# Designing an antibody against a Variovorax MerR-type protein

The target is an HTH merR-type domain-containing protein from Variovorax.

Target sequence: MQHSEAQRQRITTALTSSRVATHQKLRPNGASTLCGVSKATLLRWEKQREDFPKPARPTPRVTLYDRDRLLAFIEAVQGVPA

Starting antibody Fv, numbered sequentially along each chain: VH: EVQLVESGGGLIQPGGSLRLSCAASGFTFFLIAMSWVRQAPGKGLEWVSVIQIDGTAQYADSVKGRFTISRDNSKNTLYLQMSSLRAEDTAVYYCARLTVTSGGYWGQGTMVTVSS VL: DIQMTQSPFTLSASVGDRVTITCRASQSIEGLLNWYQQKPGKAPKLLIYAASYLASGVPSRFSGSESGTDFTLTISSLQPEDFATYYCQQASSFPLTFGQGTKVEIK

Here is the predicted structure of the unmutated complex.
Amino acid sequence: MQHSEAQRQRITTALTSSRVATHQKLRPNGASTLCGVSKATLLRWEKQREDFPKPARPTPRVTLYDRDRLLAFIEAVQGVPA
Amino acid sequence: EVQLVESGGGLIQPGGSLRLSCAASGFTFFLIAMSWVRQAPGKGLEWVSVIQIDGTAQYADSVKGRFTISRDNSKNTLYLQMSSLRAEDTAVYYCARLTVTSGGYWGQGTMVTVSS
Amino acid sequence: DIQMTQSPFTLSASVGDRVTITCRASQSIEGLLNWYQQKPGKAPKLLIYAASYLASGVPSRFSGSESGTDFTLTISSLQPEDFATYYCQQASSFPLTFGQGTKVEIK
Repeated sequence: MQHSEAQRQRITTALTSSRVATHQKLRPNGASTLCGVSKATLLRWEKQREDFPKPARPTPRVTLYDRDRLLAFIEAVQGVPA
Repeated sequence: EVQLVESGGGLIQPGGSLRLSCAASGFTFFLIAMSWVRQAPGKGLEWVSVIQIDGTAQYADSVKGRFTISRDNSKNTLYLQMSSLRAEDTAVYYCARLTVTSGGYWGQGTMVTVSS
Repeated sequence: DIQMTQSPFTLSASVGDRVTITCRASQSIEGLLNWYQQKPGKAPKLLIYAASYLASGVPSRFSGSESGTDFTLTISSLQPEDFATYYCQQASSFPLTFGQGTKVEIK
């Protein structure tokens, strides 16, 4: 589908800002490795940190984290000090 | 600027022990998972160990029970305690930030030679 | 354990060539793949993280892509400073594992 120039720029900005794209679900092991913490810490952050991207639970046994949102969260938390 | 400086390498006999250190600067050390990666002469890269920001450690099977990773956040220093060293542990040991972000950095390495 | 298989092991190329290096994971790694460049006597340097994101300060001639468990590093126009060994590394599960490396040499 063709988008106008303004629509393309808005879509690009949204993808850059939110880092949302397809194929980007992580199971708890991948999320743990990406964030550099245990799975227990991921669960604690979900409860304690308002800025932590909440995972989806399509079933009780499946937890899925958005990869790009986790990347953005970690980059904000772990940002290179001045 | 990010800097990682390894030290403590050297020549040691099989069965010996050695402690590697990595001095970190230019970033908030306690917020970053830190790894050791090694490279035998003329060979590829092998991940050795990680210590995560919550203190959880993981090890490659080849070093479990013999190596211990630790960190001192007050000194911005990462450690690798090696014991029961073997010839196959001979390698350059790198201190690395192996984050899946733009912030991945490596030190220049310290050479460990295990030989009679 | 997740095995990472790189292809080719060695690649001969000229300045200006388009170079493609492939890395295959033995199972799904959910796009958690880094590419590194290493020159003789030097530490590896991060090029690409999370399969397709360019690391800070890396020239735009480098790009990464993924399809299933296959990952590709592309150099669109090879420069003299690009002759080096390249490694992929998965970050999906422990133990973290690297491909065996691809040496890019002057033709």

All structures and binding effects here are computed, and only experiments could confirm them.

## The heavy-chain loops and the light-chain face

Step 1: What does VH I32A do to the starting design, our first reference?

Prediction: The change is expected to be neutral. In CDR-H1, Ile32 rests against target Gln78, and the shorter alanine loses that contact, apparently at little cost. The reference stays.

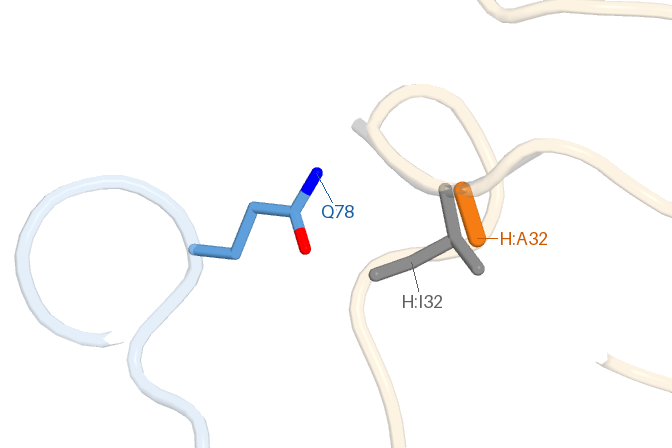
VH I32A near target Gln78, with the old side chain gray, the new one orange and the target blue. Only one of the repeated predictions is pictured each time, with dashes for its possible hydrogen bonds; only those that persist from model to model count as bonds in the text.

Step 2: What happens with VL E30Q, Y49E and F94S together?

Prediction: The trio is strongly deleterious, leaving no reliable pose. In the reference, VL Glu30 hydrogen-bonds to the backbone of target Arg27, VL Tyr49 hydrogen-bonds to target Glu75, and VL Phe94 grazes target Thr33. Placing glutamate near Glu75 could cause repulsion, but no single change can be blamed.

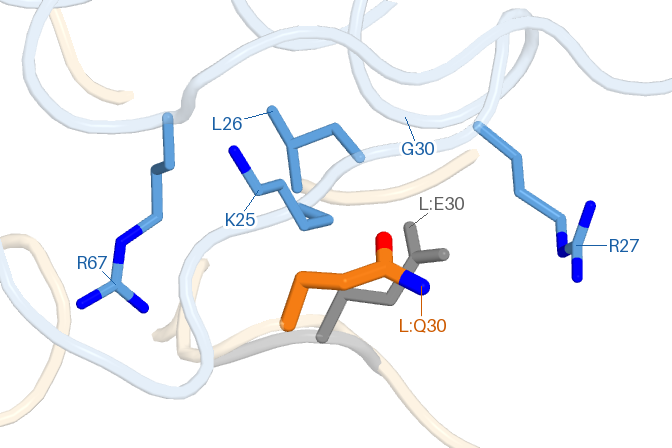
VL E30Q overlaid on the earlier pose, near target Leu26, Arg27 and Arg67.

Step 3: How does VH I53F fare in CDR-H2?

Prediction: It comes out neutral. Phenylalanine keeps the packing on target Val37 but loses isoleucine's contact with Trp45 and its backbone hydrogen bond to Gly36. A new hydrogen bond from VH Ser102 to target Glu75 may compensate. Isoleucine stays.

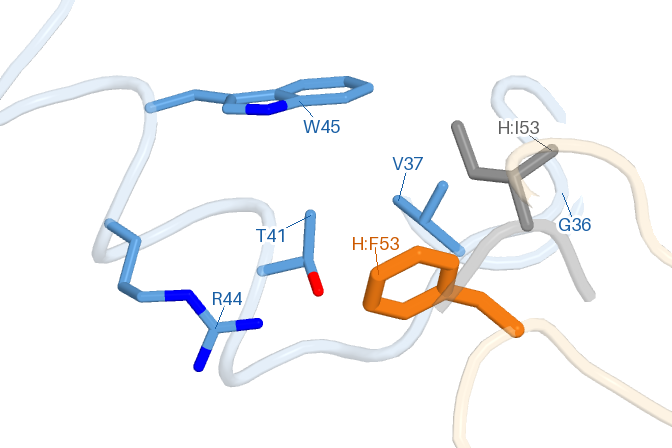
VH I53F beside target Gly36, Val37 and Trp45.

Step 4: Does VH G26A matter?

Prediction: The effect is neutral, and the change is left behind. Neither residue at this CDR-H1 position makes lasting contact with the target.

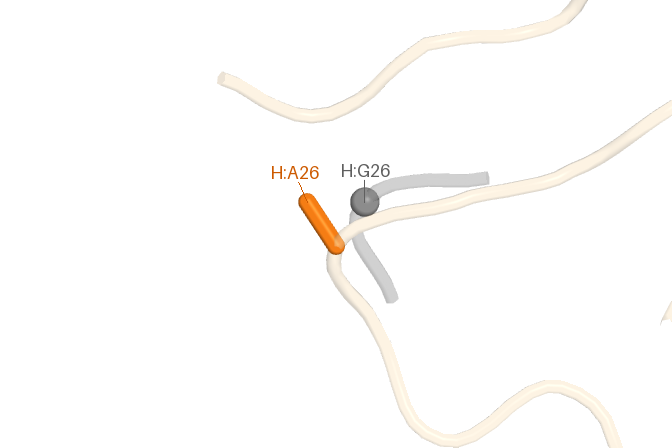
VH G26A, with no target residue close enough to draw.

Step 5: What about VL L32Y in CDR-L1?

Prediction: This is strongly deleterious, and no dependable pose emerges. Leucine nestles against target Leu26, Gly30 and Arg67, where a long ring with a polar tip probably does not fit.

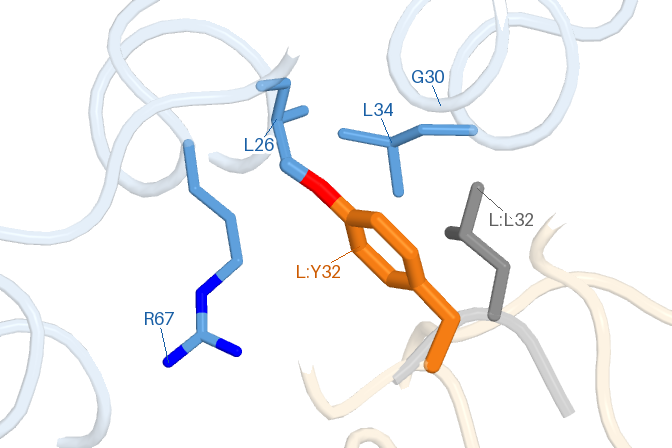
VL L32Y among target Leu26, Gly30, Leu34 and Arg67.

## CDR-L2 and its neighboring loops

Step 6: What does VL Y53R do?

Prediction: The change is beneficial and enters the reference. Tyrosine hydrogen-bonds to target Asp68 and lies against Leu71. Arginine keeps that packing and forms a salt bridge with Asp68, which plausibly outweighs having the positive target Arg67 nearby. Elsewhere, VL Ala91 and Phe94 engage target Thr33, while VL Glu66 loses its salt bridge to Arg67.

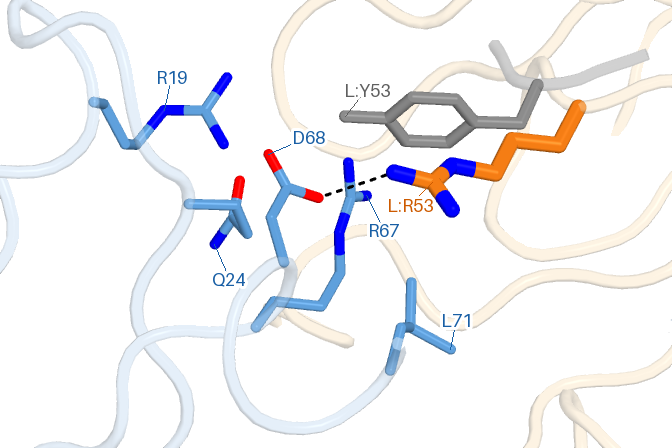
VL Y53R near target Arg67, Asp68 and Leu71.

Step 7: How do VL A91L, S92V and F94Y fare in CDR-L3?

Prediction: Together they are beneficial, and all are carried forward. The backbone hydrogen bond to target Thr33 moves from VL position 91 to Val92, which gives up serine's backbone bond to target Gly30. VL Leu91 and Tyr94 only brush Thr33 here. These contacts do not explain the gain or single out a change.

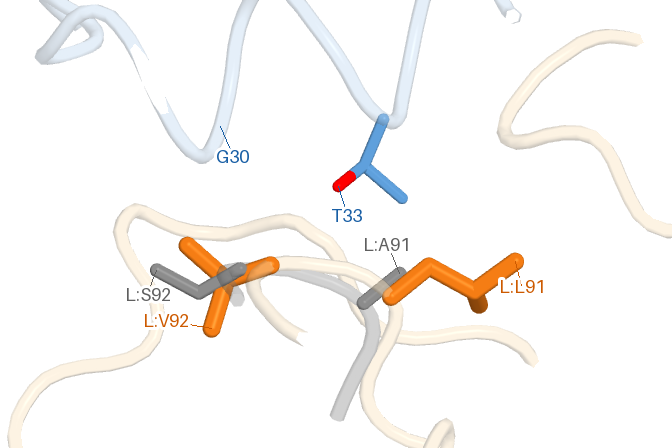
VL S92V and A91L beside target Gly30 and Thr33.

Step 8: What does VL L32Y do in this updated reference?

Prediction: It is again strongly deleterious, with no trustworthy pose. Leucine still packs against target Leu26, Gly30 and Arg67, and the changes in neighboring loops seem to make no room for tyrosine.

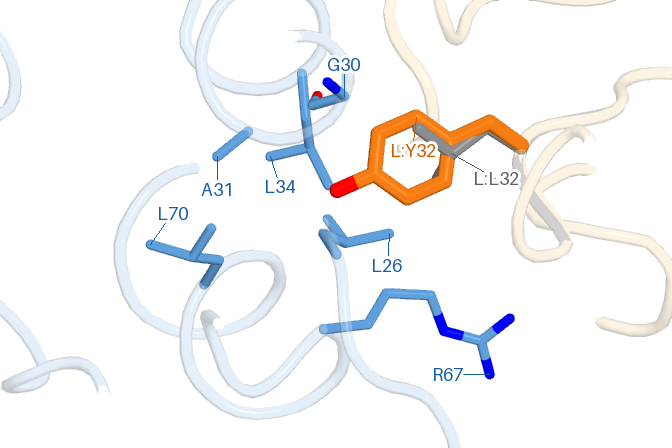
VL L32Y overlaid on the earlier pose, near target Leu26, Gly30 and Arg67.

## CDR-H2 and CDR-L1

Step 9: What comes of VH Q52L with T56D?

Prediction: The pair is beneficial and joins the reference. Like glutamine, VH Leu52 covers target Gly36 and Val37, a nonpolar patch that may suit it better. VH position 56 only skims target Ser38, before and after. VH Asp54 gains packing on Ser38, VH Ile53 trades target Trp45 for Gly36, and the VL Ala50 backbone gains a hydrogen bond to target Arg67. Neither change is tested alone.

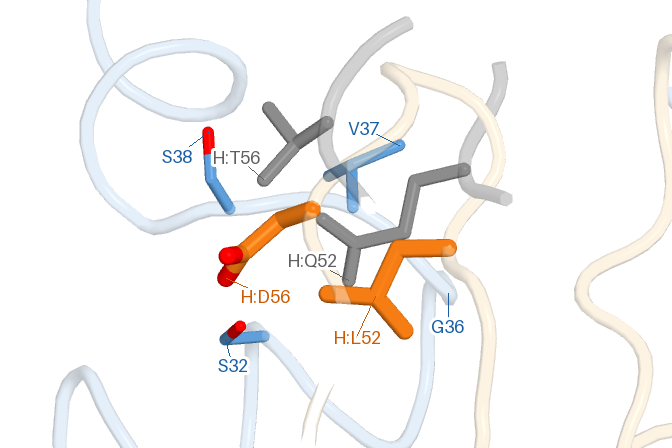
VH Q52L and T56D near target Gly36, Val37 and Ser38.

Step 10: How does VH I53F combine with VL L32I?

Prediction: The result is strongly deleterious. VH Phe53 exchanges packing on target Gly36 for Trp45, and VL Ile32 still meets target Leu26 and Gly30. However, the pose shifts and VL Ala50 loses its bond to target Arg67. Since I53F was neutral earlier, isoleucine's branching near the backbone at VL 32 is the likelier, though unproven, cause.

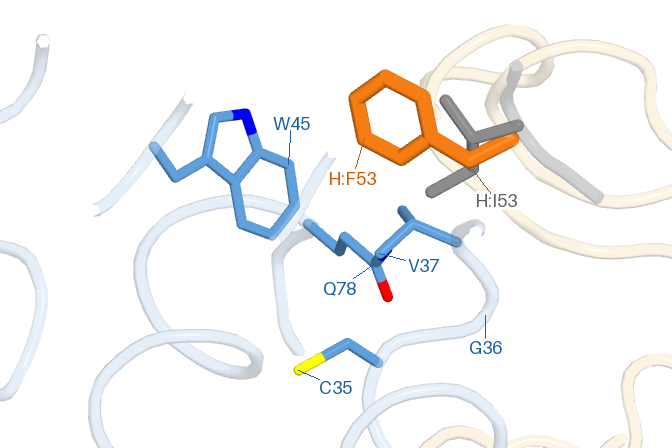
VH I53F near target Gly36, Val37 and Trp45.

Step 11: What is the effect of VL L32D?

Prediction: It is strongly deleterious. Aspartate loses leucine's packing on target Leu26 and Gly30 and forms no salt bridge with nearby Arg67. VL Glu30 also comes away from Leu26, and VL Arg53 from target Leu71. Despite some new contacts elsewhere, a short, charged side chain seems a poor substitute for leucine's nonpolar shape.

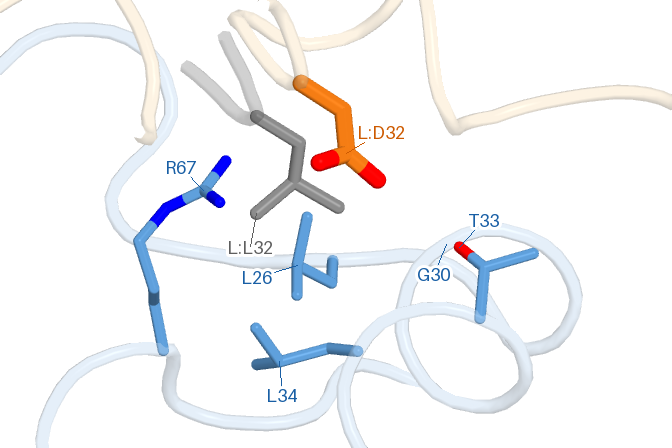
VL L32D among target Leu26, Gly30, Thr33 and Arg67.

## Around the target's central loop and C-terminal end

Step 12: What follows from VH S102R with VL A55G?

Prediction: The pair is neutral and is not kept. In CDR-H3, serine hardly reaches target Gln78, whereas arginine lies along Val80 and Ala82. That tail may be too mobile to reward the contact. VL position 55 stays clear of the target.

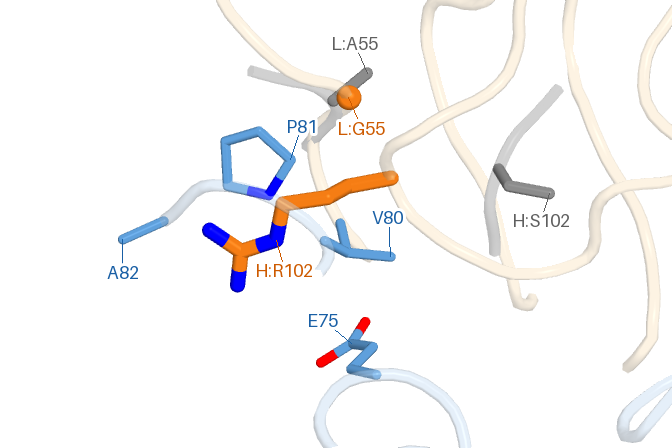
VH S102R and VL A55G, the old binder overlaid on the new pose, with target Val80 and Ala82.

Step 13: How do VH I53H and VL E30Q fare?

Prediction: They are deleterious together. VH His53 keeps the backbone bond to target Gly36 but loses the packing there, and VH Asp54 slips off target Val37. VL Gln30 retains the contacts with target Leu26 and Arg27 but loses the backbone bond to Gln24. Removing a negative charge near target arginines may hurt, though either change could be responsible.

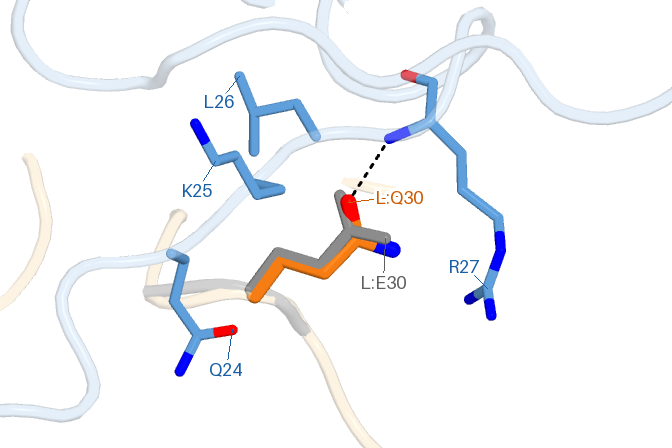
VL E30Q near target Gln24, Leu26 and Arg27, with the old binder overlaid on the new pose.

Step 14: What about VH A33Y and L52M with VL A50G?

Prediction: This set is strongly deleterious. VH Tyr33 extends alanine's contact with target Gly36 to Cys35 and hydrogen-bonds to the backbone of Thr33 and Leu34. VH Met52 covers the same patch as leucine. Meanwhile, VL Gly50 loses the bond to target Arg67, and VH Asp54 loses packing on target Ser38. Crowding by tyrosine or added flexibility from glycine could outweigh the new bonds.

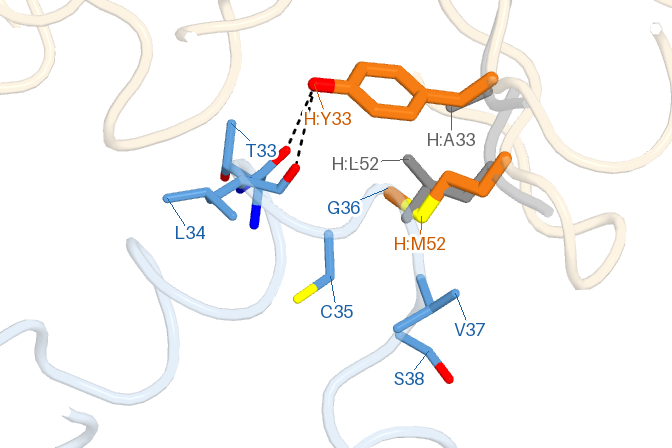
VH L52M and A33Y along target Thr33 to Ser38.

Step 15: Does VH V100I make a difference in CDR-H3?

Prediction: It is neutral, so valine remains. Both side chains make a hydrophobic contact with target Leu34, and the extra carbon seems to add little.

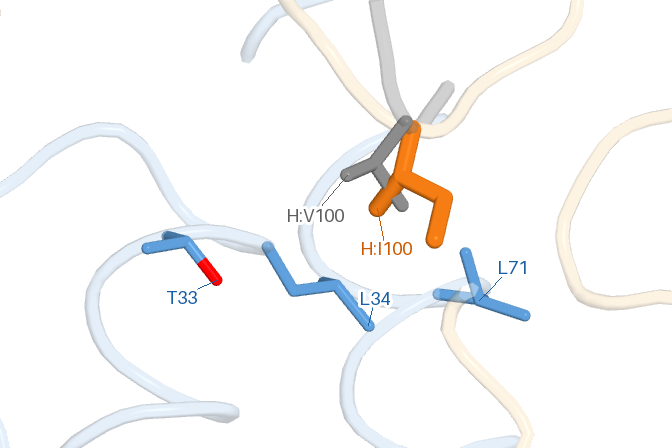
VH V100I near target Thr33, Leu34 and Leu71.

Step 16: What does VH I53S do?

Prediction: The swap is neutral and is not adopted. Serine gives up packing on target Gly36 and Val37, but keeps the backbone bond to Gly36 and adds a side-chain hydrogen bond to that residue's backbone. A polar contact apparently can stand in for packing here.

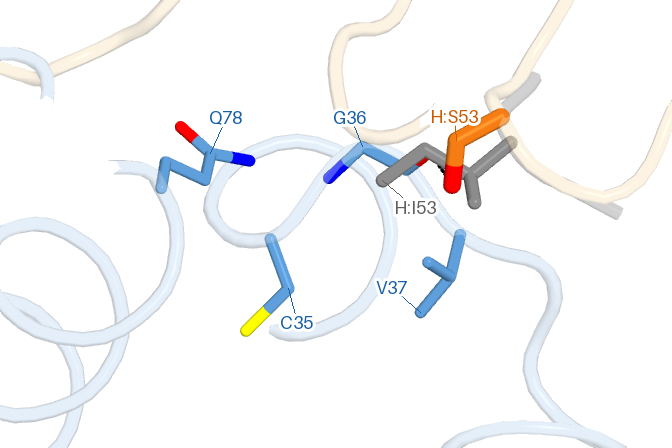
VH I53S beside target Gly36 and Val37.

## CDR-L3 and CDR-H1

Step 17: What happens with VL V92Y and L96Y?

Prediction: The combination is deleterious. Both original residues only graze the target in this comparison. VL Tyr92 packs on target Asn29 and Gly30, and both new tyrosines hydrogen-bond to Thr33, the former through its backbone. But VL Tyr94 loses its packing on Thr33, suggesting that the rings crowd one another.

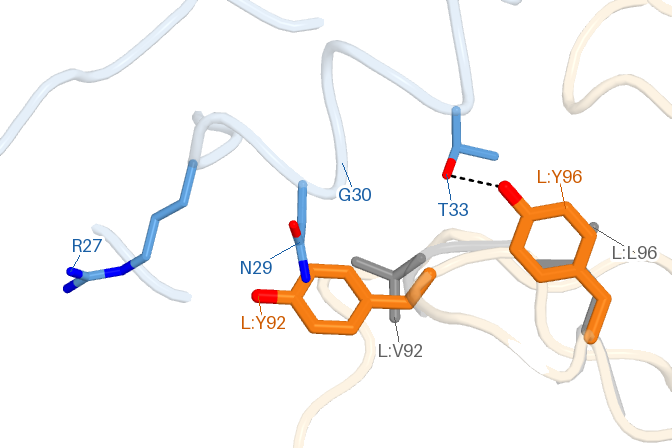
VL V92Y and L96Y near target Asn29, Gly30 and Thr33.

Step 18: How does VH L31N fare with VL A55G?

Prediction: The outcome is neutral, and the reference stands. VH Asn31 keeps leucine's backbone bond to target Gln78, packs against it, and hydrogen-bonds to the backbone of Val77. These additions may merely replace bonds to water. VL position 55 again makes no lasting contact.

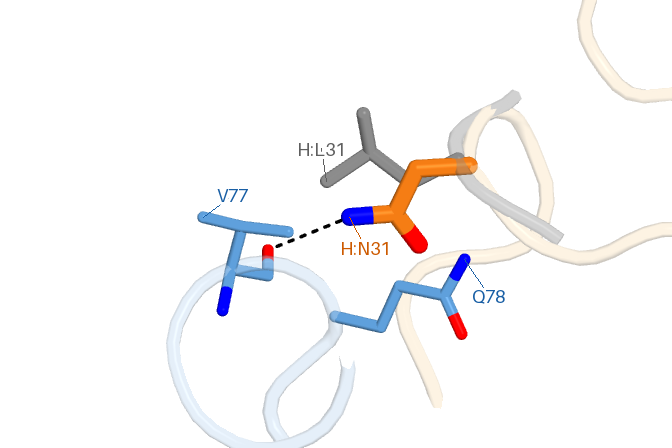
VH L31N beside target Val77 and Gln78.

## What the target wants

The best design is the reference from step 9, predicted to be far better than the start. It carries VH Q52L and T56D, with VL Y53R, A91L, S92V and F94Y.

Final sequence: VH: EVQLVESGGGLIQPGGSLRLSCAASGFTFFLIAMSWVRQAPGKGLEWVSVILIDGDAQYADSVKGRFTISRDNSKNTLYLQMSSLRAEDTAVYYCARLTVTSGGYWGQGTMVTVSS VL: DIQMTQSPFTLSASVGDRVTITCRASQSIEGLLNWYQQKPGKAPKLLIYAASRLASGVPSRFSGSESGTDFTLTISSLQPEDFATYYCQQLVSYPLTFGQGTKVEIK

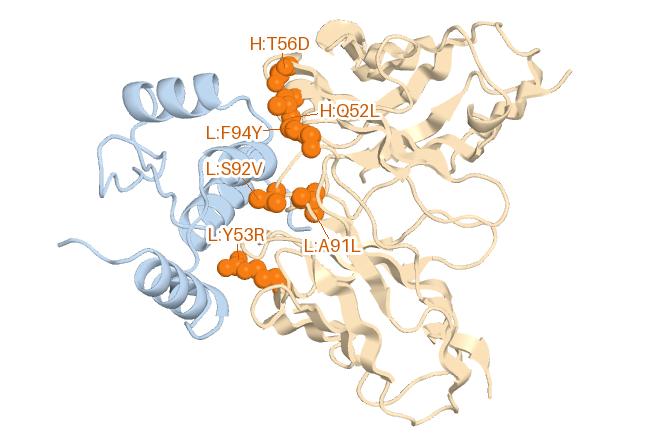
The final complex, with the target pale blue, the binder pale orange and changed side chains as orange spheres.

On the light chain, the predictions favor leucine at VL 32 against target Leu26 and Gly30, and arginine at VL 53 to pair with target Asp68 and pack on Leu71. They also support keeping VL Glu30 by target Arg27, VL Tyr49 by Glu75 and VL Ala50 by Arg67, although these are only changed in combinations. VL Leu91, Val92 and Tyr94 are favored as a set around target Thr33.

On the heavy chain, the favored design covers target Gly36 and Val37 with nonpolar VH Leu52, accompanied by Asp56. VH Asp54, never varied, hydrogen-bonds to target Ser38 and Thr41. VH 53 tolerates phenylalanine or serine, and valine or isoleucine at VH 100 suits target Leu34.

The models argue against tyrosine or aspartate at VL 32, probably isoleucine too, and against the combinations that push more tyrosines toward target Thr33. Extra contacts with the target's C-terminal end bring no predicted gain.